# A nanobody against a ubiquitin-like domain from Sapindales

The surface this nanobody covers includes an acidic helix, a neighbouring stretch of nonpolar side chains and a loop from later in the chain. It belongs to the target, a ubiquitin-like domain-containing protein from Sapindales.

Target sequence: MMAMVHFAITGGEVIPEIEMPMFATILDLKETIEEILDVDVARQTLNFSNQVLTNDQTIGHLNLGPFAALGLVVTPLAGQPKFNILVKYINEEINIRVKETTLVVDLKRKLERRCGILTEKITLHRLSKEMEDDFPLSAYYVCEGSEVDMTTKIEPR

Starting nanobody (VHH): EVQLVESGGGVVQPGGSLRLSCAASGFTVSEHPMYWYRQAAGIERELIASITRHGHANYVDSVKGRFTISRDNSENTMYLQMNSLRAEDTGLYYCAARFFDKRLPLLIYYWGQGTLVTVSS

The predicted pose of the binder on its target:
């Protein structure tokens, strides 16, 4: 008896694959997404087949097929506040303040000012996905307390 | 180190009750989704109950209304209260905890060794 359902969460540049019990609710899924992506439950809207899912629906009743995906839309933070993220580099952790609309390249510039590594030498990853310069941090689900991995380029690309 | 130890299994007559315990170490039971599985001889392990980080409990239809999952943070223990037991509830009962490792990134499950429940007529 299969009790777990597998699917992807689409809508941003990070596309996690998730499994949930068939009897779990959409609210339970939002709690899992919060754990994985750091996005507060209250900011999440999930959709499937062009319909917004309600919290009391169950995963099993969606009749998800193979290669299923649920769309995630994240409500923007009101007022665009600054918040703290943790940038991990070698044996260091750098606490840095950003807005979710900050571009990835602007985060790299902030990191250059903080640690002296040239912007063009910085590579950033969110949940193992390389972050591209021209996207906002929100495209990678960067939220209060999120972790971002930094490495340096050894060879120019 | 994450460890889960089940206890409370035993032999019970049909209609009886048992309370299973899943003692956790290396994490706090309220910080992770947790699960009860059972496995009858010769059958695949079956998920029967879950509790989310926020305390939402879910059950497979065959146990709904008879089994209750709960946890006690002061004892760092998850429980399964099993009432109105039936012969088909006989099996080895496992608890599990689900973690997300952000570096991989992957969902990871830790399992207990199991506790045996026998419902004999």
């Amino acid at each position: 008896m299969m009790a777990m359902v597998h699917f992807a969460i689409t809508g941003g540049e990070v596309i996690p694959e998730i499994e949930m019990p068939m009897f779990a609710t959409i609210l339970d899924l939002k709690e899992t997404i919060e754990e994985i992506l750091d996005v507060d439950v209250a900011r999440q809207t999930l959709n499937f087949s062009n319909q917004v899912l309600t919290n009391d629906q169950t995963i099993g009743h969606l009749n998800l097929g193979p290669f299923a995906a649920l769309g995630l839309v994240v409500t923007p933070l009101a007022g665009q506040p600054k918040f703290n993220i943790l940038v991990k580099y070698i044996n260091e952790e750098i606490n840095i303040r950003v807005k979710e609309t900050t571009l990835v390249v602007d985060l790299k510039r902030k990191l250059e000012r903080r640690c002296g590594i040239l912007t063009e030498k910085i590579t950033l990853h969110r949940l193992s996905k390389e972050m591209e310069d021209d996207f906002p941090l929100s495209a990678y689900y960067v939220c209060e307390g999120s972790e971002v991995d930094m490495t340096t380029k050894i060879e120019p690309r | 180190e994450v460890q889960l130890v089940e206890s409370g299994g035993g032999v019970v007559q049909p209609g009886g009750s048992l309370r299973l315990s899943c003692a956790a170490s290396g994490f706090t039971v309220s910080e992770h989704p947790m699960y009860w599985y059972r496995q009858a001889a010769g059958i695949e392990r079956e998920l029967i109950a879950s509790i989310t980080r926020h305390g939402h409990a879910n059950y497979v239809d065959s146990v709904k209304g008879r089994f209750t999952i709960s946890r006690d943070n002061s004892e760092n223990t998850m429980y399964l209260q099993m009432n109105s037991l039936r012969a088909e509830d006989t099996g080895l009962y496992y608890c599990a905890a689900r973690f997300f490792d952000k570096r991989l990134p992957l969902l990871i499950y830790y399992w207990g060794q199991g506790t045996l429940v026998t419902v004999s007529s």

All structures and effects on binding here are computed, not measured, and reflect how a predictive model judges the interface. Numbering runs sequentially along each chain, with no antibody scheme, and residues belong to the binder unless marked as the target's. Each step mutates the current lead, the best design so far, and is compared with it.

## The helix edge and the CDR3 loop

What happens when His54 to Lys in CDR2 is paired with Pro105 to Val in CDR3?

The result is a predicted loss. Lys54 trades histidine's packing against target Glu31 for a salt bridge to target Glu34, while Val105 only grazes target Leu127, where proline rested. His56, Val60 and Phe100 also lose contacts, so the new charge pair may not offset a looser fit. The starting design stays.

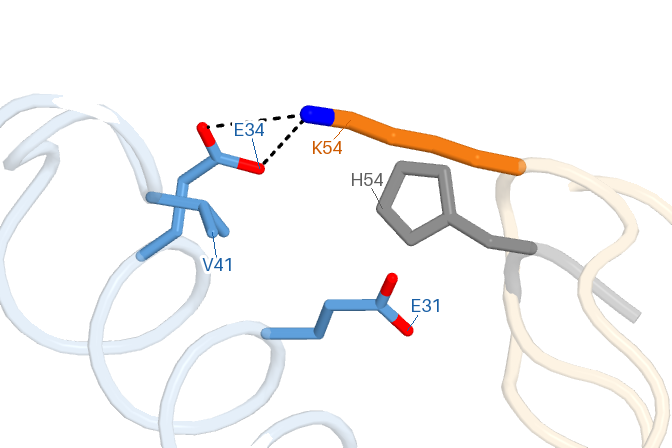
His54 to Lys, with the old side chain gray, the new one orange and target Glu31, Glu34 and Val41 blue. Only one of the repeated predictions is pictured each time, with dashes for its possible hydrogen bonds; the text follows the consensus of the predictions, so the two can differ.

How do His56 to Asn in CDR2 and Leu107 to Phe in CDR3 fare?

Predicted affinity is about unchanged, and neither is kept. The larger Phe107 settles against target Ile18, Thr32 and Ile36, a surface leucine hardly reaches, and Arg53 gains a salt bridge to target Glu34. However, Asn56 drops the hydrogen bond to target Asp28, and Phe100 leaves target Leu127. These changes may cancel.

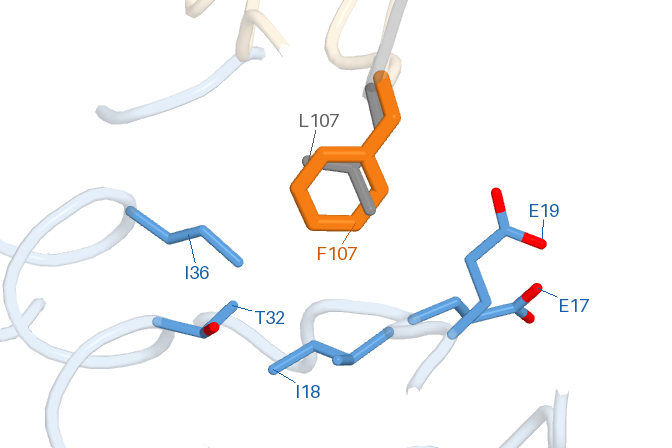
Leu107 to Phe beside target Glu17, Ile18, Glu19, Thr32 and Ile36.

What if Leu107 to Phe comes with Lys102 to Arg, also in CDR3?

This pair is expected to enhance affinity, and both mutations enter the current lead. Arg102 keeps lysine's salt bridge to target Asp38 and its contact with target Leu127. Its broader charged group adds hydrogen bonds to the backbone of target Glu35 and Ile36, though it lies near the positive target Arg126. Phe107 rests on target Thr32 and Ile36. Either mutation, or both, could contribute.

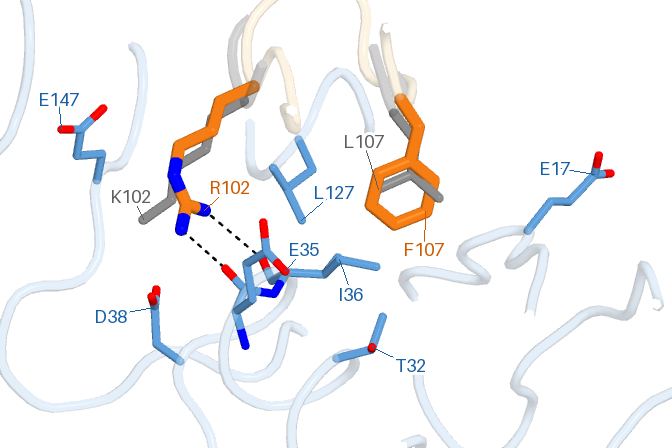
Lys102 to Arg and Leu107 to Phe, with target residues including Thr32, Glu35, Ile36, Asp38 and Leu127.

What comes of combining His56 to Asn with Pro105 to Val?

A predicted loss follows, so both are dropped. In the current lead, His56 hydrogen-bonds to target Glu31 and leans on target Leu27; asparagine keeps only the bond. Position 105 and Arg102 both come away from target Leu127, suggesting that proline's rigid ring helps hold CDR3 there.

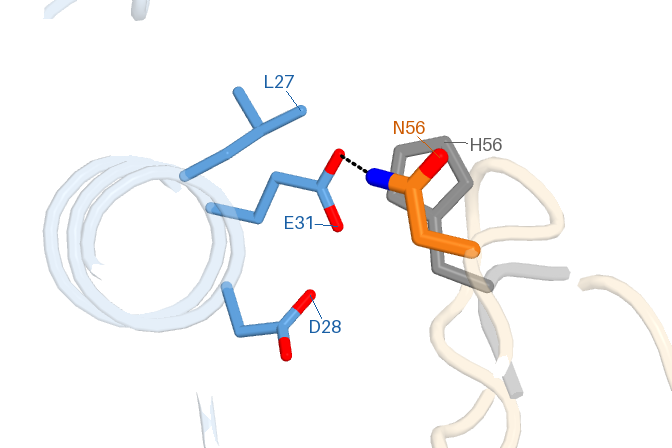
His56 to Asn near target Leu27, Asp28 and Glu31.

How does CDR3 respond to Arg102 to Phe and Arg103 to Gln?

The predicted loss is large, and the arginines stay. Phe102 touches target Ile36 but cannot supply arginine's hydrogen bonds or its salt bridge to target Asp38. Position 103 loses its backbone hydrogen bond to target Ser128, and Arg53 leaves target Glu35. Removing positive charge probably suits this acidic surface poorly.

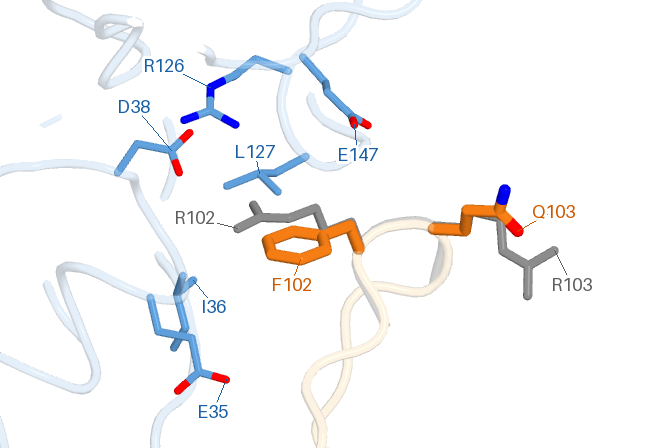
Arg102 to Phe and Arg103 to Gln, with target residues including Glu35, Ile36, Asp38, Arg126 and Leu127.

## CDR2 and CDR3 along the acidic helix

What do Thr52 to Arg in CDR2 and Phe100 to Tyr in CDR3 do?

They are expected to reduce affinity sharply and are set aside. In the current lead, Thr52 sits against target Asp28 and hydrogen-bonds to target Glu31, while Phe100 covers target Ile36 and Leu127. The variant cannot be placed reliably, so crowding by arginine or an awkwardly buried tyrosine hydroxyl is only a guess.

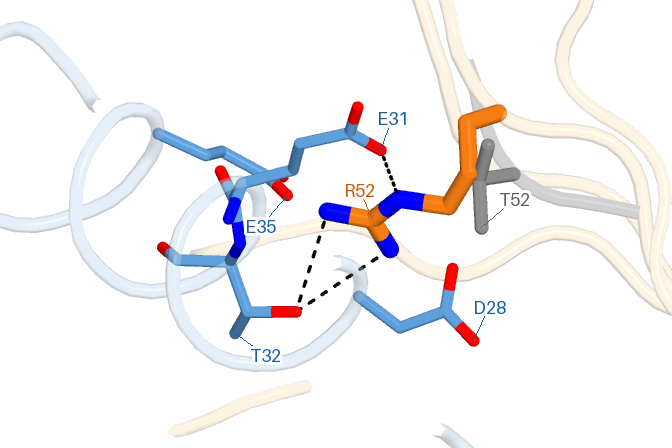
Thr52 to Arg beside target Asp28, Glu31, Thr32 and Glu35.

What about His54 to Tyr in CDR2 with Leu106 to Glu in CDR3?

The prediction is roughly level, leaving the current lead in place. Tyr54 still lies against target Glu31, but the hydrogen bond moves from there to target Glu34, apparently an even trade. Position 106 has no consistent contact with either side chain.

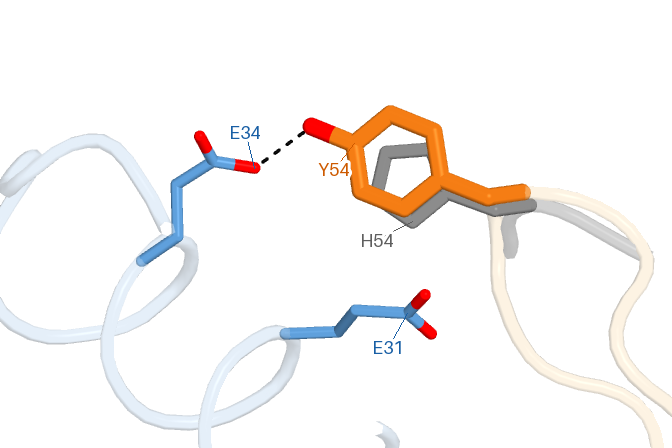
His54 to Tyr with target Glu31 and Glu34.

Where do His56 to Asn and Phe107 to Trp take the design?

They bring a large predicted loss and are discarded. Trp107 retains the packing on target Thr32 and Ile36 and bonds to the backbone of target Glu17. Asn56 leaves target Leu27 but bonds to target Asp28 as well as Glu31. Meanwhile, Arg98 exchanges its salt bridge with target Glu35 for a bond to the backbone of target Glu19. The bulkier ring may displace Arg98, at a cost that extra hydrogen bonds do not repay.

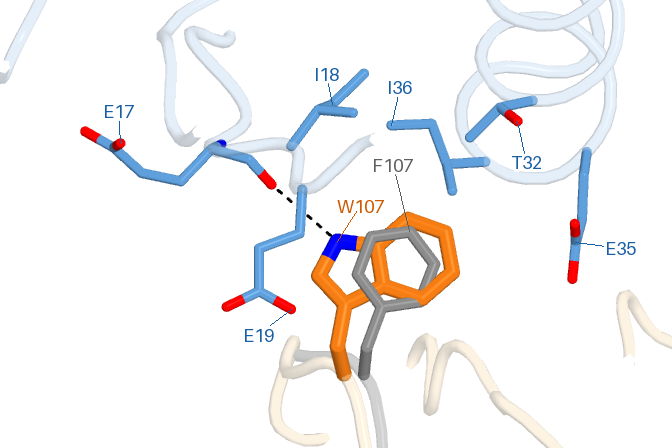
Phe107 to Trp among target Glu17, Ile18, Glu19, Thr32, Glu35 and Ile36.

What is the effect of Arg103 to Lys and Tyr109 to Phe in CDR3?

Together they are expected to reduce affinity, so neither carries forward. Lys103 preserves the backbone hydrogen bond to target Ser128. Phe109, lacking a hydroxyl, loses the bond to target Glu19 and finds no stable contact. That seems the likelier cause, although the step does not isolate it.

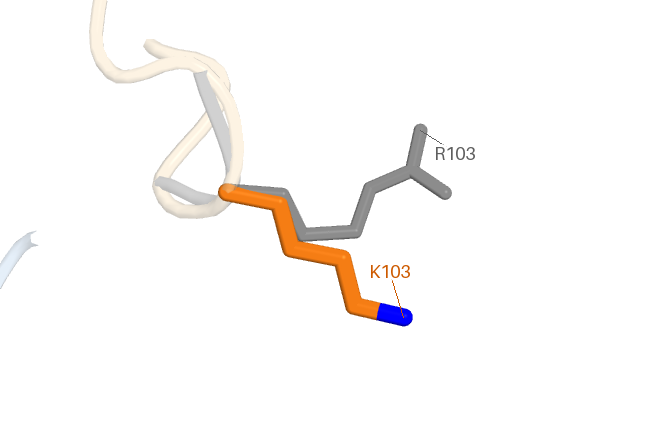
Arg103 to Lys, with no target residue close enough to be drawn.

And if His56 to Asn accompanies Tyr109 to Asp?

This gives a large predicted loss, and the current lead stands. With no dependable pose, the fate of the contacts from His56 to target Leu27 and Glu31 is unknown. Aspartate might be repelled by target Glu19, the hydrogen-bond partner of Tyr109.

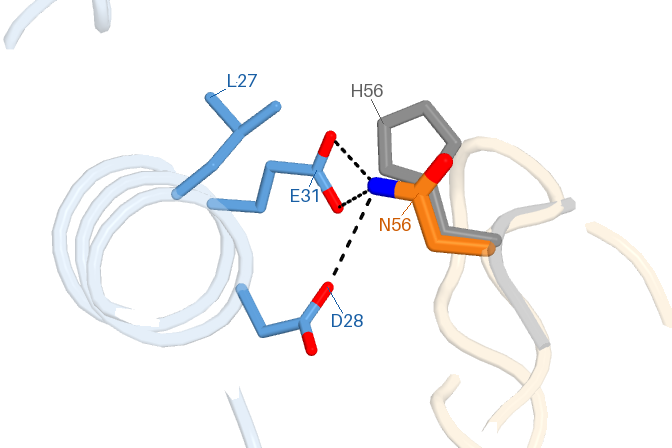
His56 to Asn alongside target Leu27, Asp28 and Glu31.

What follows from Arg53 to Leu in CDR2 and Arg98 to Glu in CDR3?

The pair is expected to reduce affinity greatly and is not kept. In the current lead both arginines meet target Glu35, Arg53 by packing and Arg98 by a salt bridge, and Arg98 also bonds to target Thr32. The variant's placement is uncertain, but removing one positive charge and reversing another plausibly sets the binder against the acidic helix.

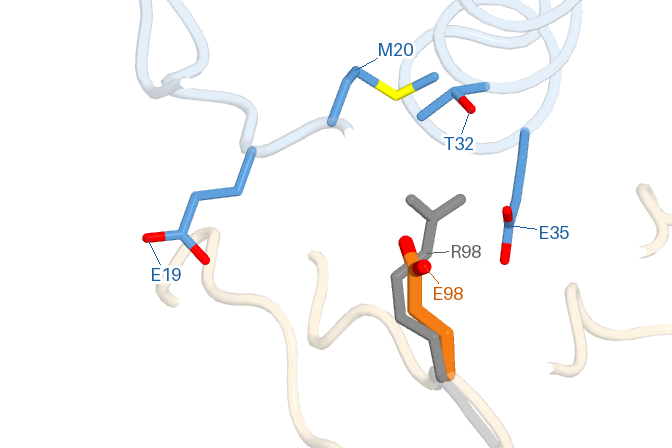
Arg98 to Glu near target Glu19, Met20, Thr32 and Glu35.

## Around target Pro21 and Phe23

How do Pro33 to Tyr in CDR1 and His54 to Lys in CDR2 turn out?

They yield a predicted gain and join the current lead. Where proline only brushes target Glu35, Tyr33 lies against target Met20 and Pro21, nonpolar partners for its ring. Lys54 packs against target Glu31 without histidine's hydrogen bond and forms a salt bridge to target Glu34. Arg53 gains one to target Glu35, while Thr52 loses its bond to target Glu31. Since Lys54 also appears in an earlier predicted loss, its value cannot be separated from its partner's.

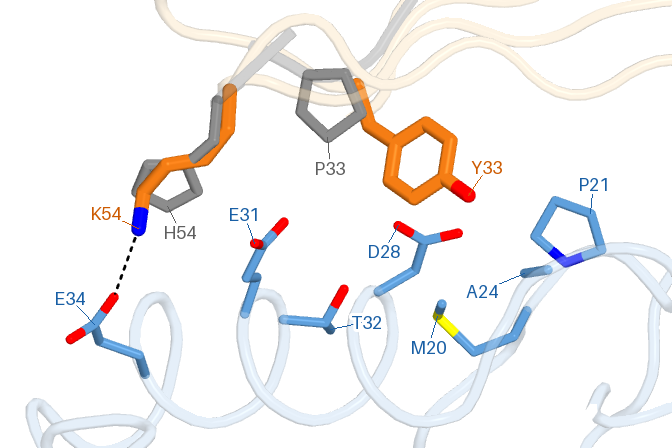
Pro33 to Tyr and His54 to Lys, with target residues including Met20, Pro21, Glu31 and Glu34.

What happens with Ser50 to Tyr and Asn58 to Phe in CDR2?

A large predicted loss rules them out. Both positions still touch target Phe23. Tyr50 adds target Pro21 and a hydrogen bond to target Asp28, while Phe58 replaces asparagine's bond to that aspartate with packing. Tyr33 loses target Pro21, Thr52 loses target Asp28 and Tyr109 loses target Glu19, suggesting that the added bulk disturbs the fit.

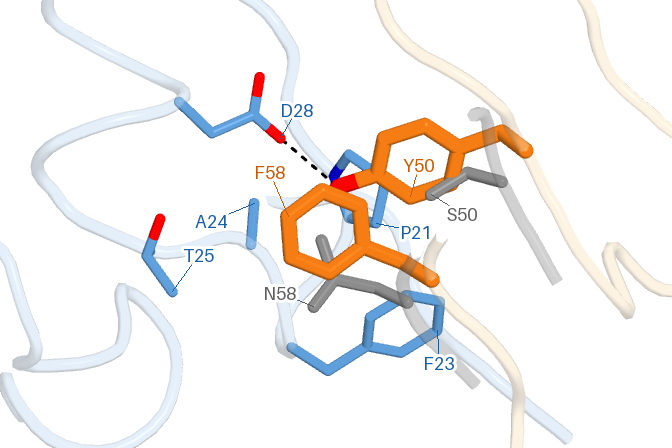
Ser50 to Tyr and Asn58 to Phe beside target Pro21, Phe23, Ala24, Thr25 and Asp28.

What do Tyr33 to Arg in CDR1 and Pro105 to Leu in CDR3 bring?

They are expected to reduce affinity steeply, and the current lead is retained. The mutations replace the ring lying on target Met20 and Pro21 and the proline lying on target Leu127. Either could matter, but no trustworthy pose emerges to show which.

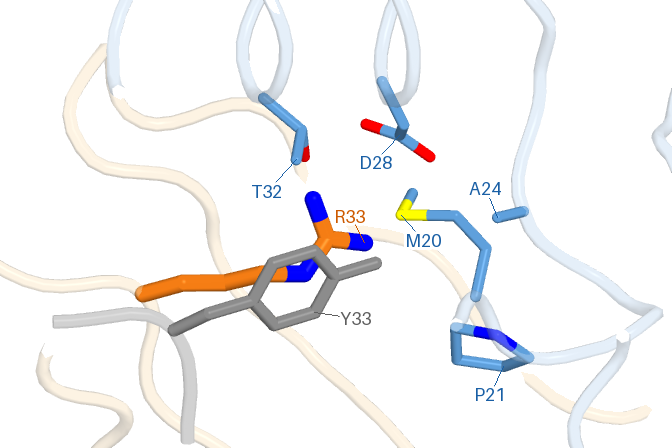
Tyr33 to Arg with target Met20, Pro21, Ala24, Asp28 and Thr32.

How does CDR1 take Tyr33 to Leu and Tyr35 to Lys?

The outcome is a large predicted loss, so both tyrosines remain. Between them, they cover target Met4, Met20 and Pro21. A smaller side chain and a charged one probably match this nonpolar patch less well, though the variant cannot be positioned with confidence.

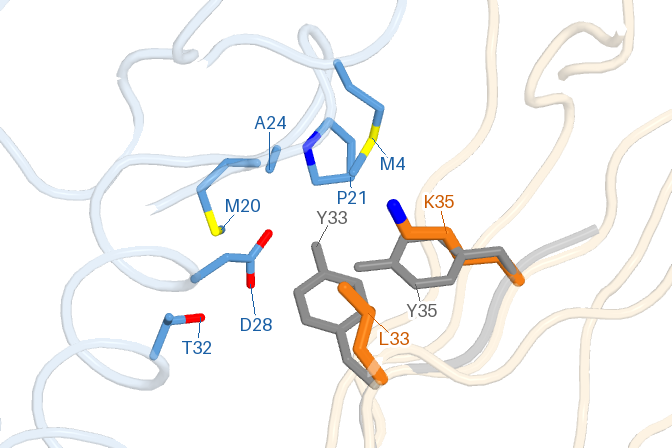
Tyr33 to Leu and Tyr35 to Lys, laid onto the earlier design's pose, with target residues including Met4, Met20 and Pro21.

## CDR3 around target Ile36

What results from Phe100 to Gly and Phe107 to His?

The predicted loss is large, and neither is adopted. Glycine has no side chain to cover target Ile36 and Leu127. His107 leaves target Ile18, Thr32 and Ile36 to touch target Glu19 and bond to its backbone. Arg102 and Pro105 lose contacts too, so the phenylalanines may help seat the whole loop.

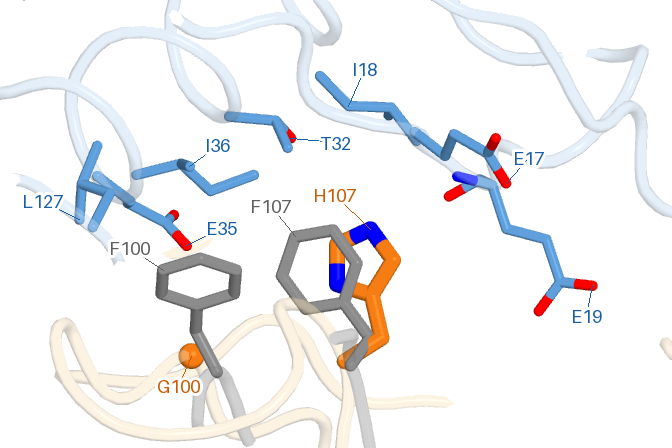
Phe100 to Gly and Phe107 to His, with target residues including Ile18, Glu19, Thr32, Ile36 and Leu127.

How do Arg98 to Lys and Phe100 to Ile compare with the current lead?

They are expected to reduce affinity substantially and are left behind. Lys98 keeps the charge but abandons target Thr32 and Glu35 for the backbone of target Glu19. Ile100 touches target Glu35 and Ile36 but misses target Leu127, which Pro105 also loses, and Phe107 slips off target Thr32. Shape and reach appear to matter here beyond charge or greasiness alone.

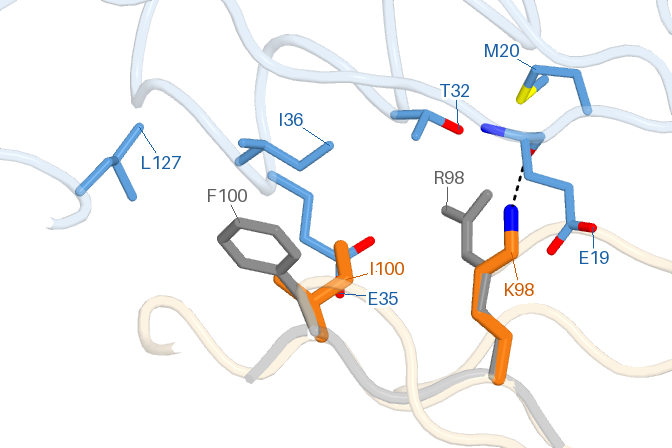
Arg98 to Lys and Phe100 to Ile among target Glu19, Met20, Thr32, Glu35, Ile36 and Leu127.

## The whole interface

The best design overall carries Pro33 to Tyr, His54 to Lys, Lys102 to Arg and Leu107 to Phe. It shows a large predicted gain over the start, with a confidently modelled interface.

Final sequence: EVQLVESGGGVVQPGGSLRLSCAASGFTVSEHYMYWYRQAAGIERELIASITRKGHANYVDSVKGRFTISRDNSENTMYLQMNSLRAEDTGLYYCAARFFDRRLPLFIYYWGQGTLVTVSS

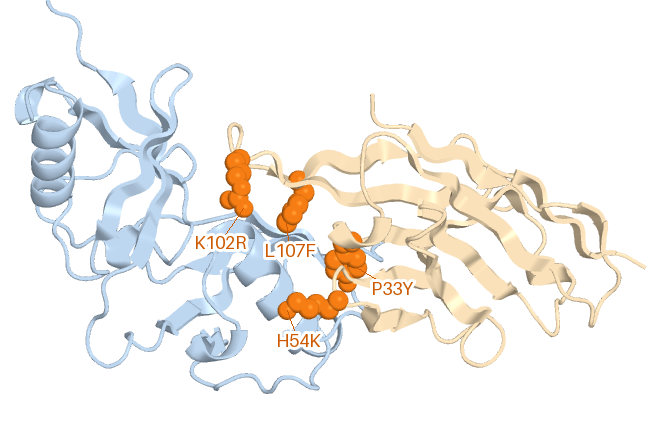
The final complex, with the target pale blue, the binder pale orange and side chains that differ from the start as orange spheres.

What does this target want from a binder?

Along the acidic helix, the predictions favor positive side chains: Arg53 and Arg98 at target Glu35, Lys54 at target Glu34, and Arg102 at the backbone of target Glu35 and Ile36. Around target Phe23 and Asp28, they favor compact polar residues at 50, 52 and 58, with framework Leu47 and Val60 also covering the target's ring.

On the nonpolar patches, they favor well-sized rings: Tyr33 and Tyr35 around target Pro21, Phe100 and Phe107 around target Ile36, and Pro105 on target Leu127. Tyr109 adds a hydroxyl for target Glu19.

Because the mutations come in pairs, advice on any single position is an inference. Still, the predictions argue against acidic residues at 98 or 109, replacing Arg98 even with lysine, giving up Pro105 or the aromatic contacts, and adding bulk at 50, 52 and 58 or beyond phenylalanine at 107. They favor new contacts that leave the main packing and the Arg98 salt bridge in place.